The target is a DNA-binding transcriptional regulator of the MarR family, from Bacillales. Its site is mostly helical, with a hydrophobic stretch, a loop with exposed backbone, and a histidine-rich patch.

Target sequence: MDARELSQLFSSIYYHCHPHFTVPLSHSSVRALHCIAMNPGTTVRAVAEHLGCAHNTASEILRRLEDKKLIFRKRRRDDERVVELNLTPSGRKVLEEHTGLDIAKLERLLTRIPKEEKDVIFQGFSLLLRRLKEEAPECSTP

The starting design is a 63-residue minibinder: GRRRRRGAFFDDDFDDDVEDALNKLQAIIRTSKDPDIKSLAWDAYIFVRRLGEILRVLRRLLS

All structures and binding effects described here are predictions, not measurements. Mutations always belong to the binder, and the residues they touch belong to the target. The binder's second helix supplies most of the starting interface. Each trial is compared with the working design, the best so far.

Trial 1 is I29A/R60Q/L62S. Ile29 grazes His50, Arg60 forms a salt bridge with Glu107, and Leu62 rests against Lys118, Asp119 and Phe122. Should these mutations be made, recognition is predicted to deteriorate. The variant cannot be placed reliably, so blaming lost charge pairing or packing is guesswork.

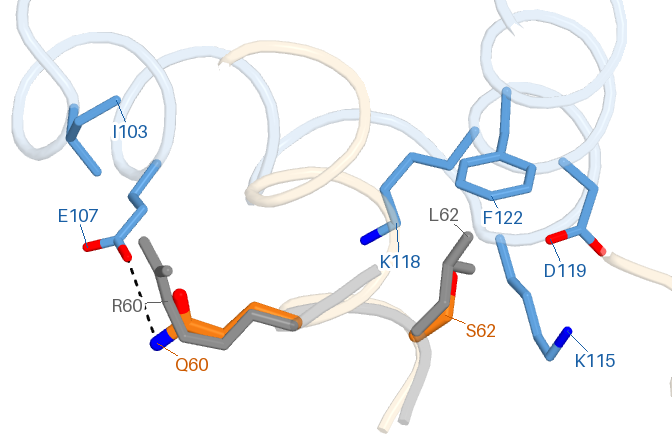
L62S and R60Q near target Glu107, Lys118 and Phe122, with old side chains gray, new ones orange and target residues blue. Here and below, any dashes link polar atoms that lie close in one sampled model; only those that persist from model to model count as bonds in the text.

Trial 2 is W42N/D43Y/R50G. Trp42 lies among His27, Val30, Arg31, His34 and Thr99, Asp43 hydrogen-bonds to His27, and Arg50 to the His98 backbone. With these in place, the modelled target is engaged less well. No dependable pose emerges, though removing two large, well-connected side chains plausibly hurts.

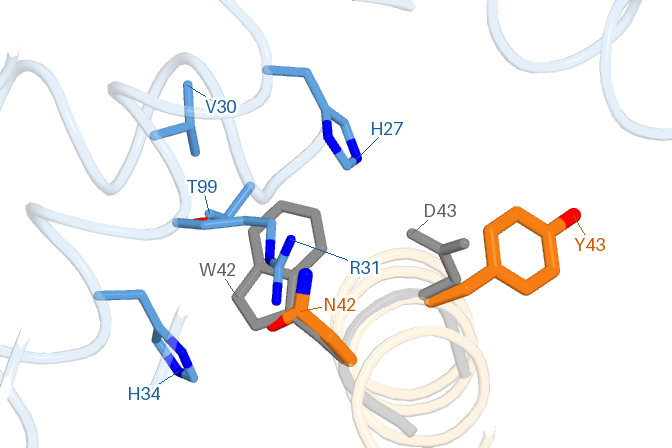
W42N and D43Y, overlaid on the earlier pose, near target His27, Arg31 and His34.

Trial 3 pairs R50G with V57F. Val57 sits against Ile103, Leu106, Glu107 and Leu110. Here the call is that predicted binding is far down. The pose is again uncertain, but glycine may loosen the helix and phenylalanine may crowd the valine's niche.

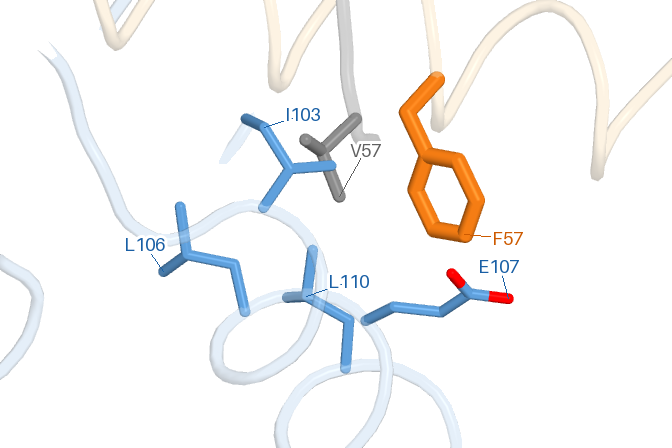
V57F beside target Ile103, Leu106, Glu107 and Leu110.

Trial 4 is S39H/L55M. Ser39 brushes Arg31, while Leu55 meets Phe122, Phe125 and Ser126. The computed verdict: essentially unchanged, so the starting design stays. Met55 adds Leu129, and His39 hydrogen-bonds to His27 as the binder's Asp43 lets go of it, perhaps an even trade.

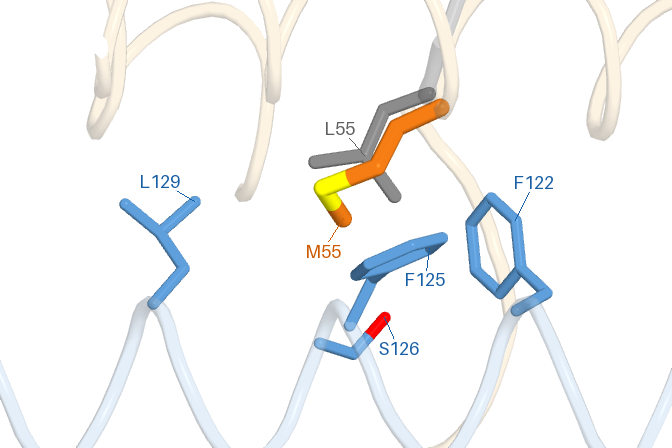
L55M beside target Phe122, Phe125, Ser126 and Leu129.

Trial 5 is R49K/L51M/E53Q. Arg49 pairs with Glu96, Leu51 touches Phe125 and Leu129, and Glu53 hydrogen-bonds to the Leu101 backbone. Once these are introduced, the binder is predicted to hold tighter, and it becomes the working design. Those contacts all survive, and Gln53 also nestles against Leu101. Removing a negative charge near the target's Glu96 may help, though no mutation is tested alone.

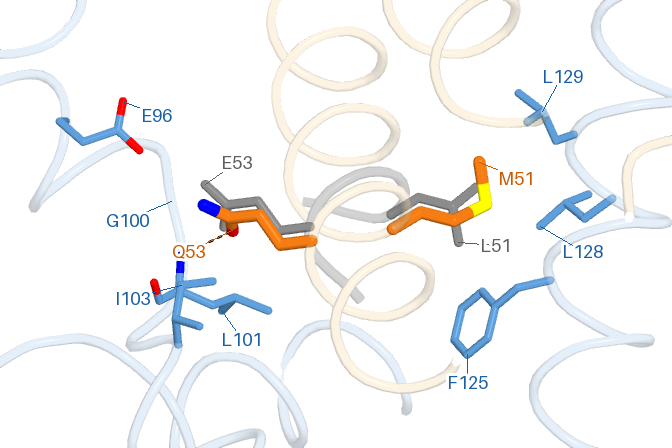
E53Q and L51M near target Glu96, Leu101, Phe125 and Leu129.

Trial 6 is Y45F/K49E/R50S. Tyr45 leans on His34, Lys49 pairs with Glu96, and Arg50 bonds to the backbone of His98 and Thr99. Should these be made, recognition is expected to worsen. Phe45 has no stable partner, Ser50 loses the backbone bonds, and Glu49 gives up the salt bridge, probably because two acids repel.

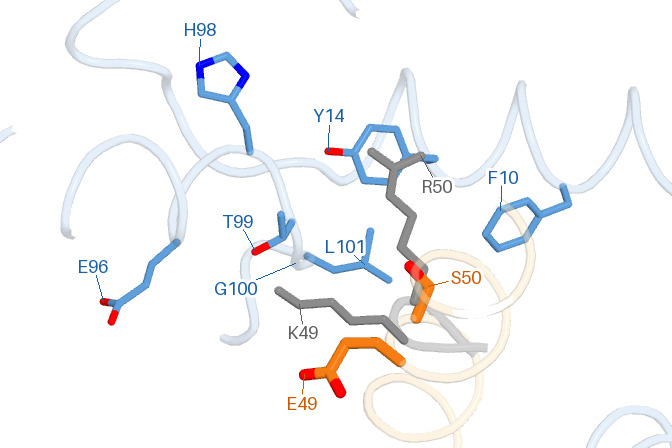
R50S and K49E near target Glu96, His98, Thr99 and Leu101.

Trial 7 is F47L/L58F. Phe47 touches the target's Phe10 and Leu128, and Leu58 fits among Leu110, Lys118, Ile121 and Phe122. With both in place, predicted engagement is poorer. Leu47 loses Leu128. Phe58 keeps its neighbours, but the binder's Val57 loses Leu110, suggesting that the ring crowds this spot.

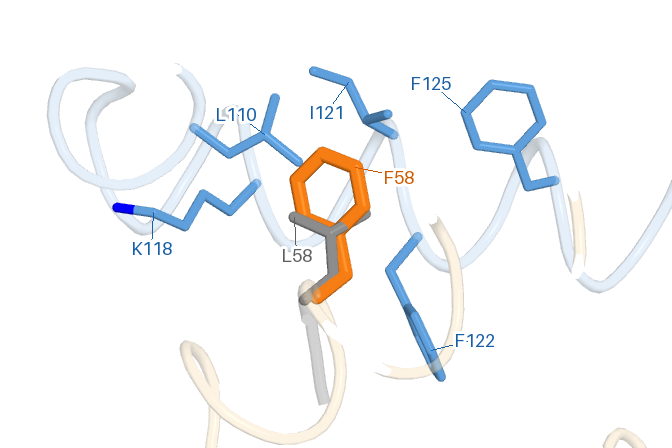
L58F among target Leu110, Lys118, Ile121 and Phe122.

Trial 8 is D13E/I29Q/W42F. On the first helix, Asp13 has no stable partner and Ile29 touches His34 and Met38. Trp42 occupies the patch around His27. The call is that predicted binding is up, and all three carry forward. Glu13 forms a salt bridge with Arg130, Gln29 hydrogen-bonds to His34, and Phe42 keeps the tryptophan's partners. The new polar links may explain the gain.

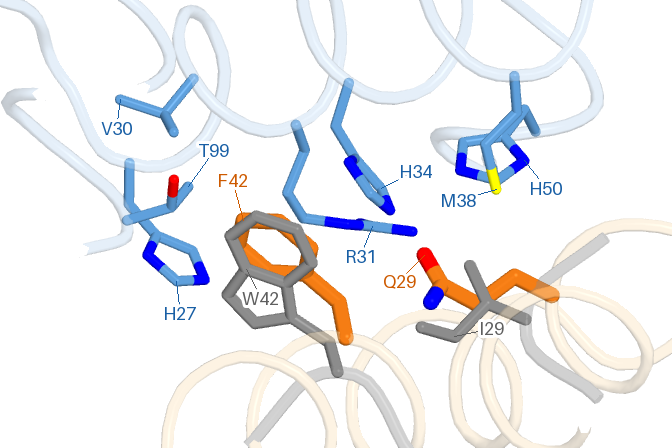
W42F and I29Q near target His27, Arg31, His34 and Met38.

Trial 9 is F14W/R50Q. Phe14 touches Phe122, and Arg50 bonds to the backbone of His98 and Gly100. The computed verdict: about level, and neither is kept. Trp14 still meets Phe122, while Gln50 bonds to the Thr99 backbone, apparently an adequate substitute.

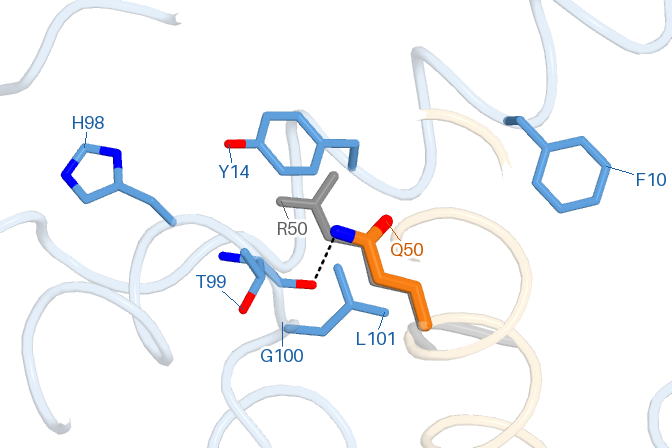
R50Q beside target Tyr14 and His98 through Leu101.

Trial 10 is Q29F/Y45K. Gln29 and Tyr45 both contact His34, and Gln29 also touches Met38. Once these are introduced, the design becomes a much weaker binder in the prediction. Phe29 finds no lasting contact and Lys45 only skims the patch. Neighbouring binder residues also lose Met38, suggesting that this whole edge loosens.

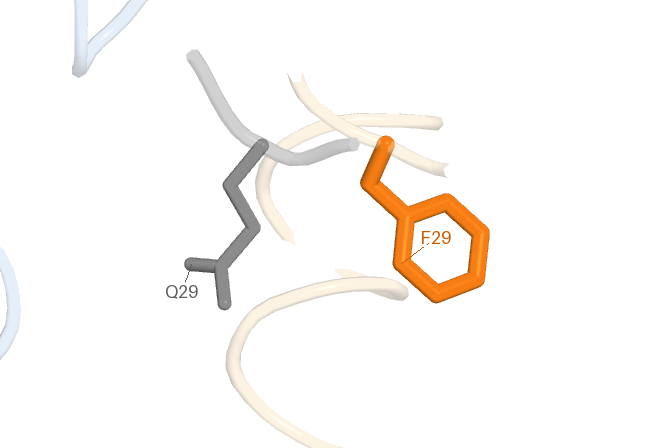
Q29F, with the old binder overlaid on the new pose and no target residue close enough to draw.

Trial 11 is Y45H/K49E/L61V. Tyr45 touches His34, Lys49 pairs with Glu96, and Leu61 meets Glu107, Leu110 and Lys118. Should these be made, modelled recognition declines. His45 hydrogen-bonds to His34, but Glu49 forfeits the salt bridge and the shorter Val61 misses Leu110, losses that likely outweigh the new bond.

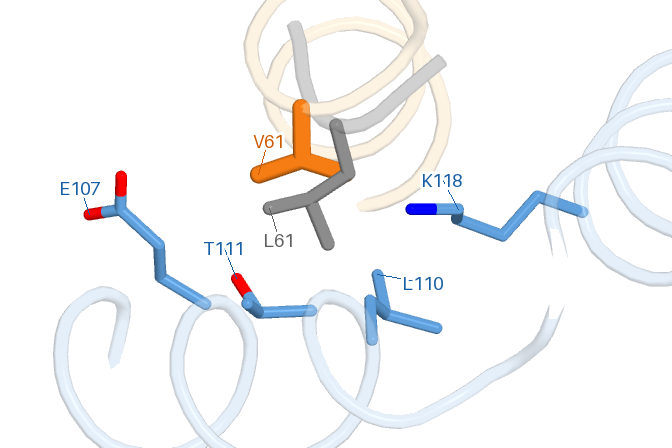
L61V near target Glu107, Leu110 and Lys118.

Trial 12 is K24F/R59Y. Lys24 has no stable contact in the working design, and Arg59 just grazes Phe122. With these in place, the target is predicted to be better engaged, and both are kept. Phe24 rests on Ala136 and Tyr59 on Phe122, so the rings probably add packing where flexible, charged side chains offered little.

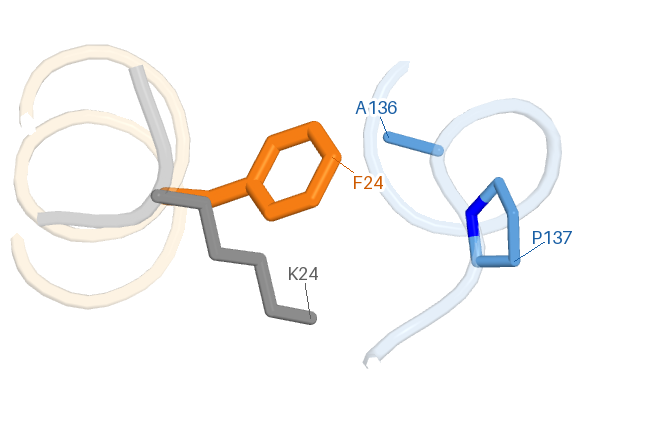
K24F beside target Ala136 and Pro137.

Trial 13 is Q26E/D43G/L58F. Gln26 touches Met38, Asp43 brushes His27, and Leu58 sits by Leu110 and Ile121. The call is that computed binding is down. Glu26 gains a hydrogen bond to His34, but the binder's Val57 again loses Leu110. Crowding by Phe58 is plausible, as is a helix weakened by Gly43.

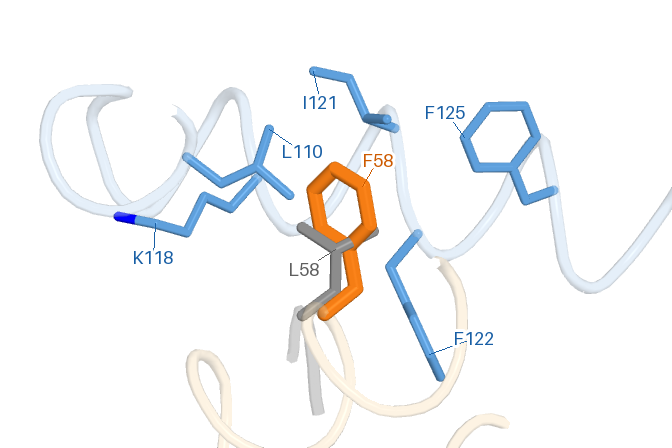
L58F among target Leu110, Ile121, Phe122 and Phe125.

Trial 14 is Q29A/I46V/R50F. Gln29 bonds to His34, Ile46 touches Thr99, and Arg50 bonds to the backbone of His98 and Gly100. The predicted verdict: weakened. All three replacements still lie against the target, but these hydrogen bonds vanish, suggesting that packing alone is not enough here.

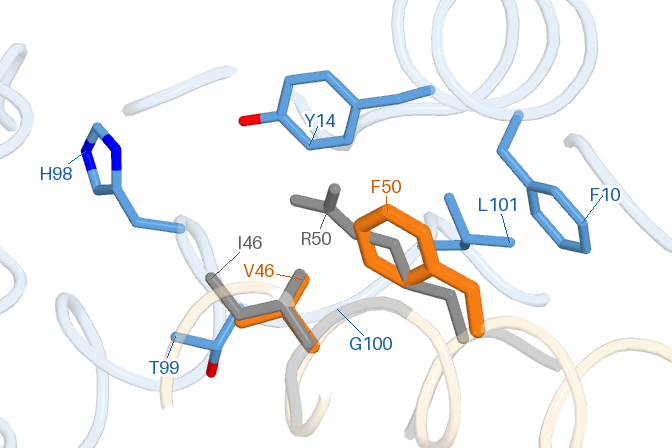
R50F and I46V near target Tyr14, Thr99, Gly100 and Leu101.

Trial 15 is F10Y/Q26E/R30N. The binder's Phe10 grazes Phe122, Gln26 touches Met38, and Arg30 bonds to Asn39 and the Met38 backbone. Once these are introduced, predicted binding is neither clearly tighter nor weaker, and the working design stays. Tyr10 gains hydrogen bonds to Lys115 and Asp119 while Asn30 drops the backbone bond, changes that may cancel.

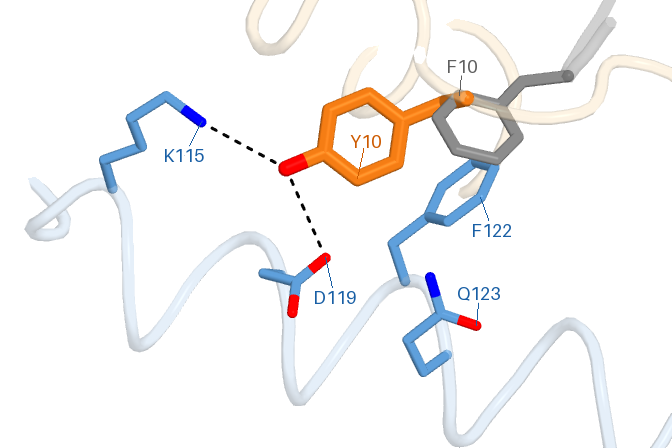
F10Y near target Lys115, Asp119 and Phe122, with the old binder overlaid on the new pose.

Trial 16, Q29I/F42W/Q53E, restores three starting residues. Gln29 bonds to His34, Phe42 lies against His27 and its neighbours, and Gln53 now bonds to Glu96. Should these be made, recognition is predicted to deteriorate sharply. Trp42 gains a hydrogen bond to His27, but Ile29 cannot make one to His34, and Glu53 puts a negative charge beside Glu96. The latter two are the likelier costs.

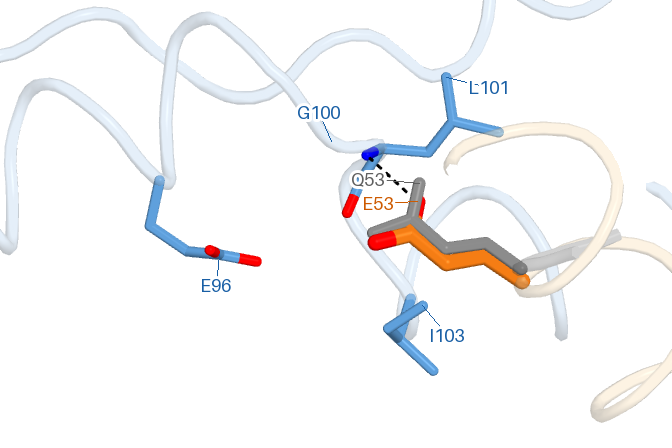
Q53E near target Glu96, Gly100, Leu101 and Ile103.

Trial 17 is Q26E/R30N/R50Q. Gln26 and Arg30 contact Met38, and Arg50 holds the backbone of His98 and Gly100. With these in place, the modelled target is engaged about as well as before, and none is kept. Glu26 touches His34 and Met38, Asn30 bonds to Asn39, and Gln50 again finds the Thr99 backbone, which may preserve the arginine's role.

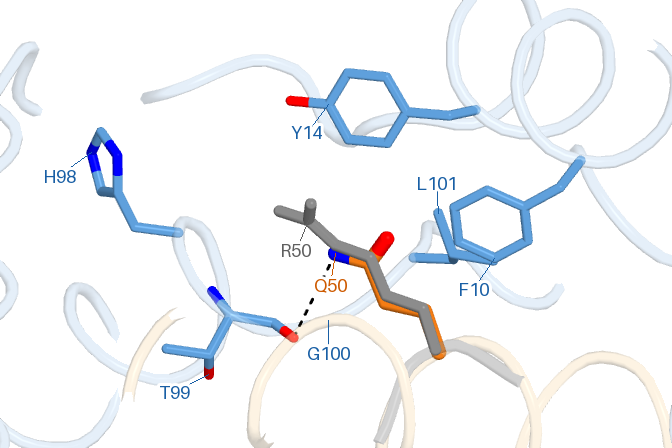
R50Q beside target Phe10 and His98 through Leu101.

The best design overall comes from trial 12. It carries D13E/K24F/I29Q/W42F/R49K/L51M/E53Q/R59Y and is predicted to bind far better than the start.

Final sequence: GRRRRRGAFFDDEFDDDVEDALNFLQAIQRTSKDPDIKSLAFDAYIFVKRMGQILRVLYRLLS

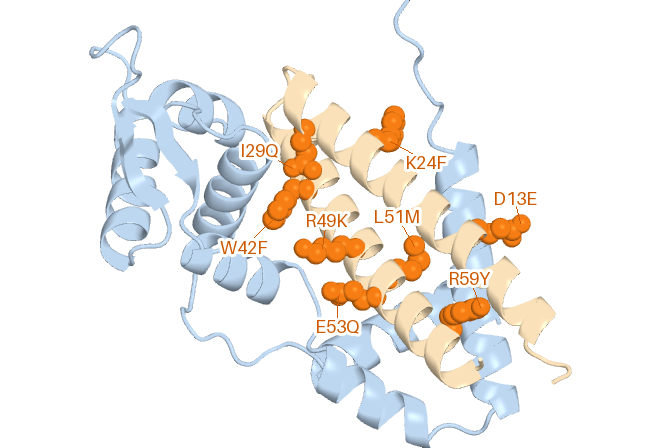
The final complex, with the target pale blue, the binder pale orange and side chains that differ from the start as orange spheres.

For this target, the predictions favor a hydrophobic face on the second helix. The binder's Phe47, Met51, Ile54, Leu55, Val57, Leu58, Leu61 and Leu62 cover the surface around the target's Leu110, Phe122 and Phe125. Aromatic rings at binder positions 24 and 59, tested only together, extend that packing.

Near the target's Glu96 and the adjoining loop, they favor a positive residue at binder position 49, a neutral amide at 53, and arginine or glutamine at 50 to hydrogen-bond with the backbone. Around the target's His34, they favor glutamine at binder position 29, with rings at 42 and 45.

They argue against acids at 49 or 53, phenylalanine at 29, 57 or 58, and short or nonpolar side chains at 50. Every trial combines mutations, so each of these preferences remains an inference.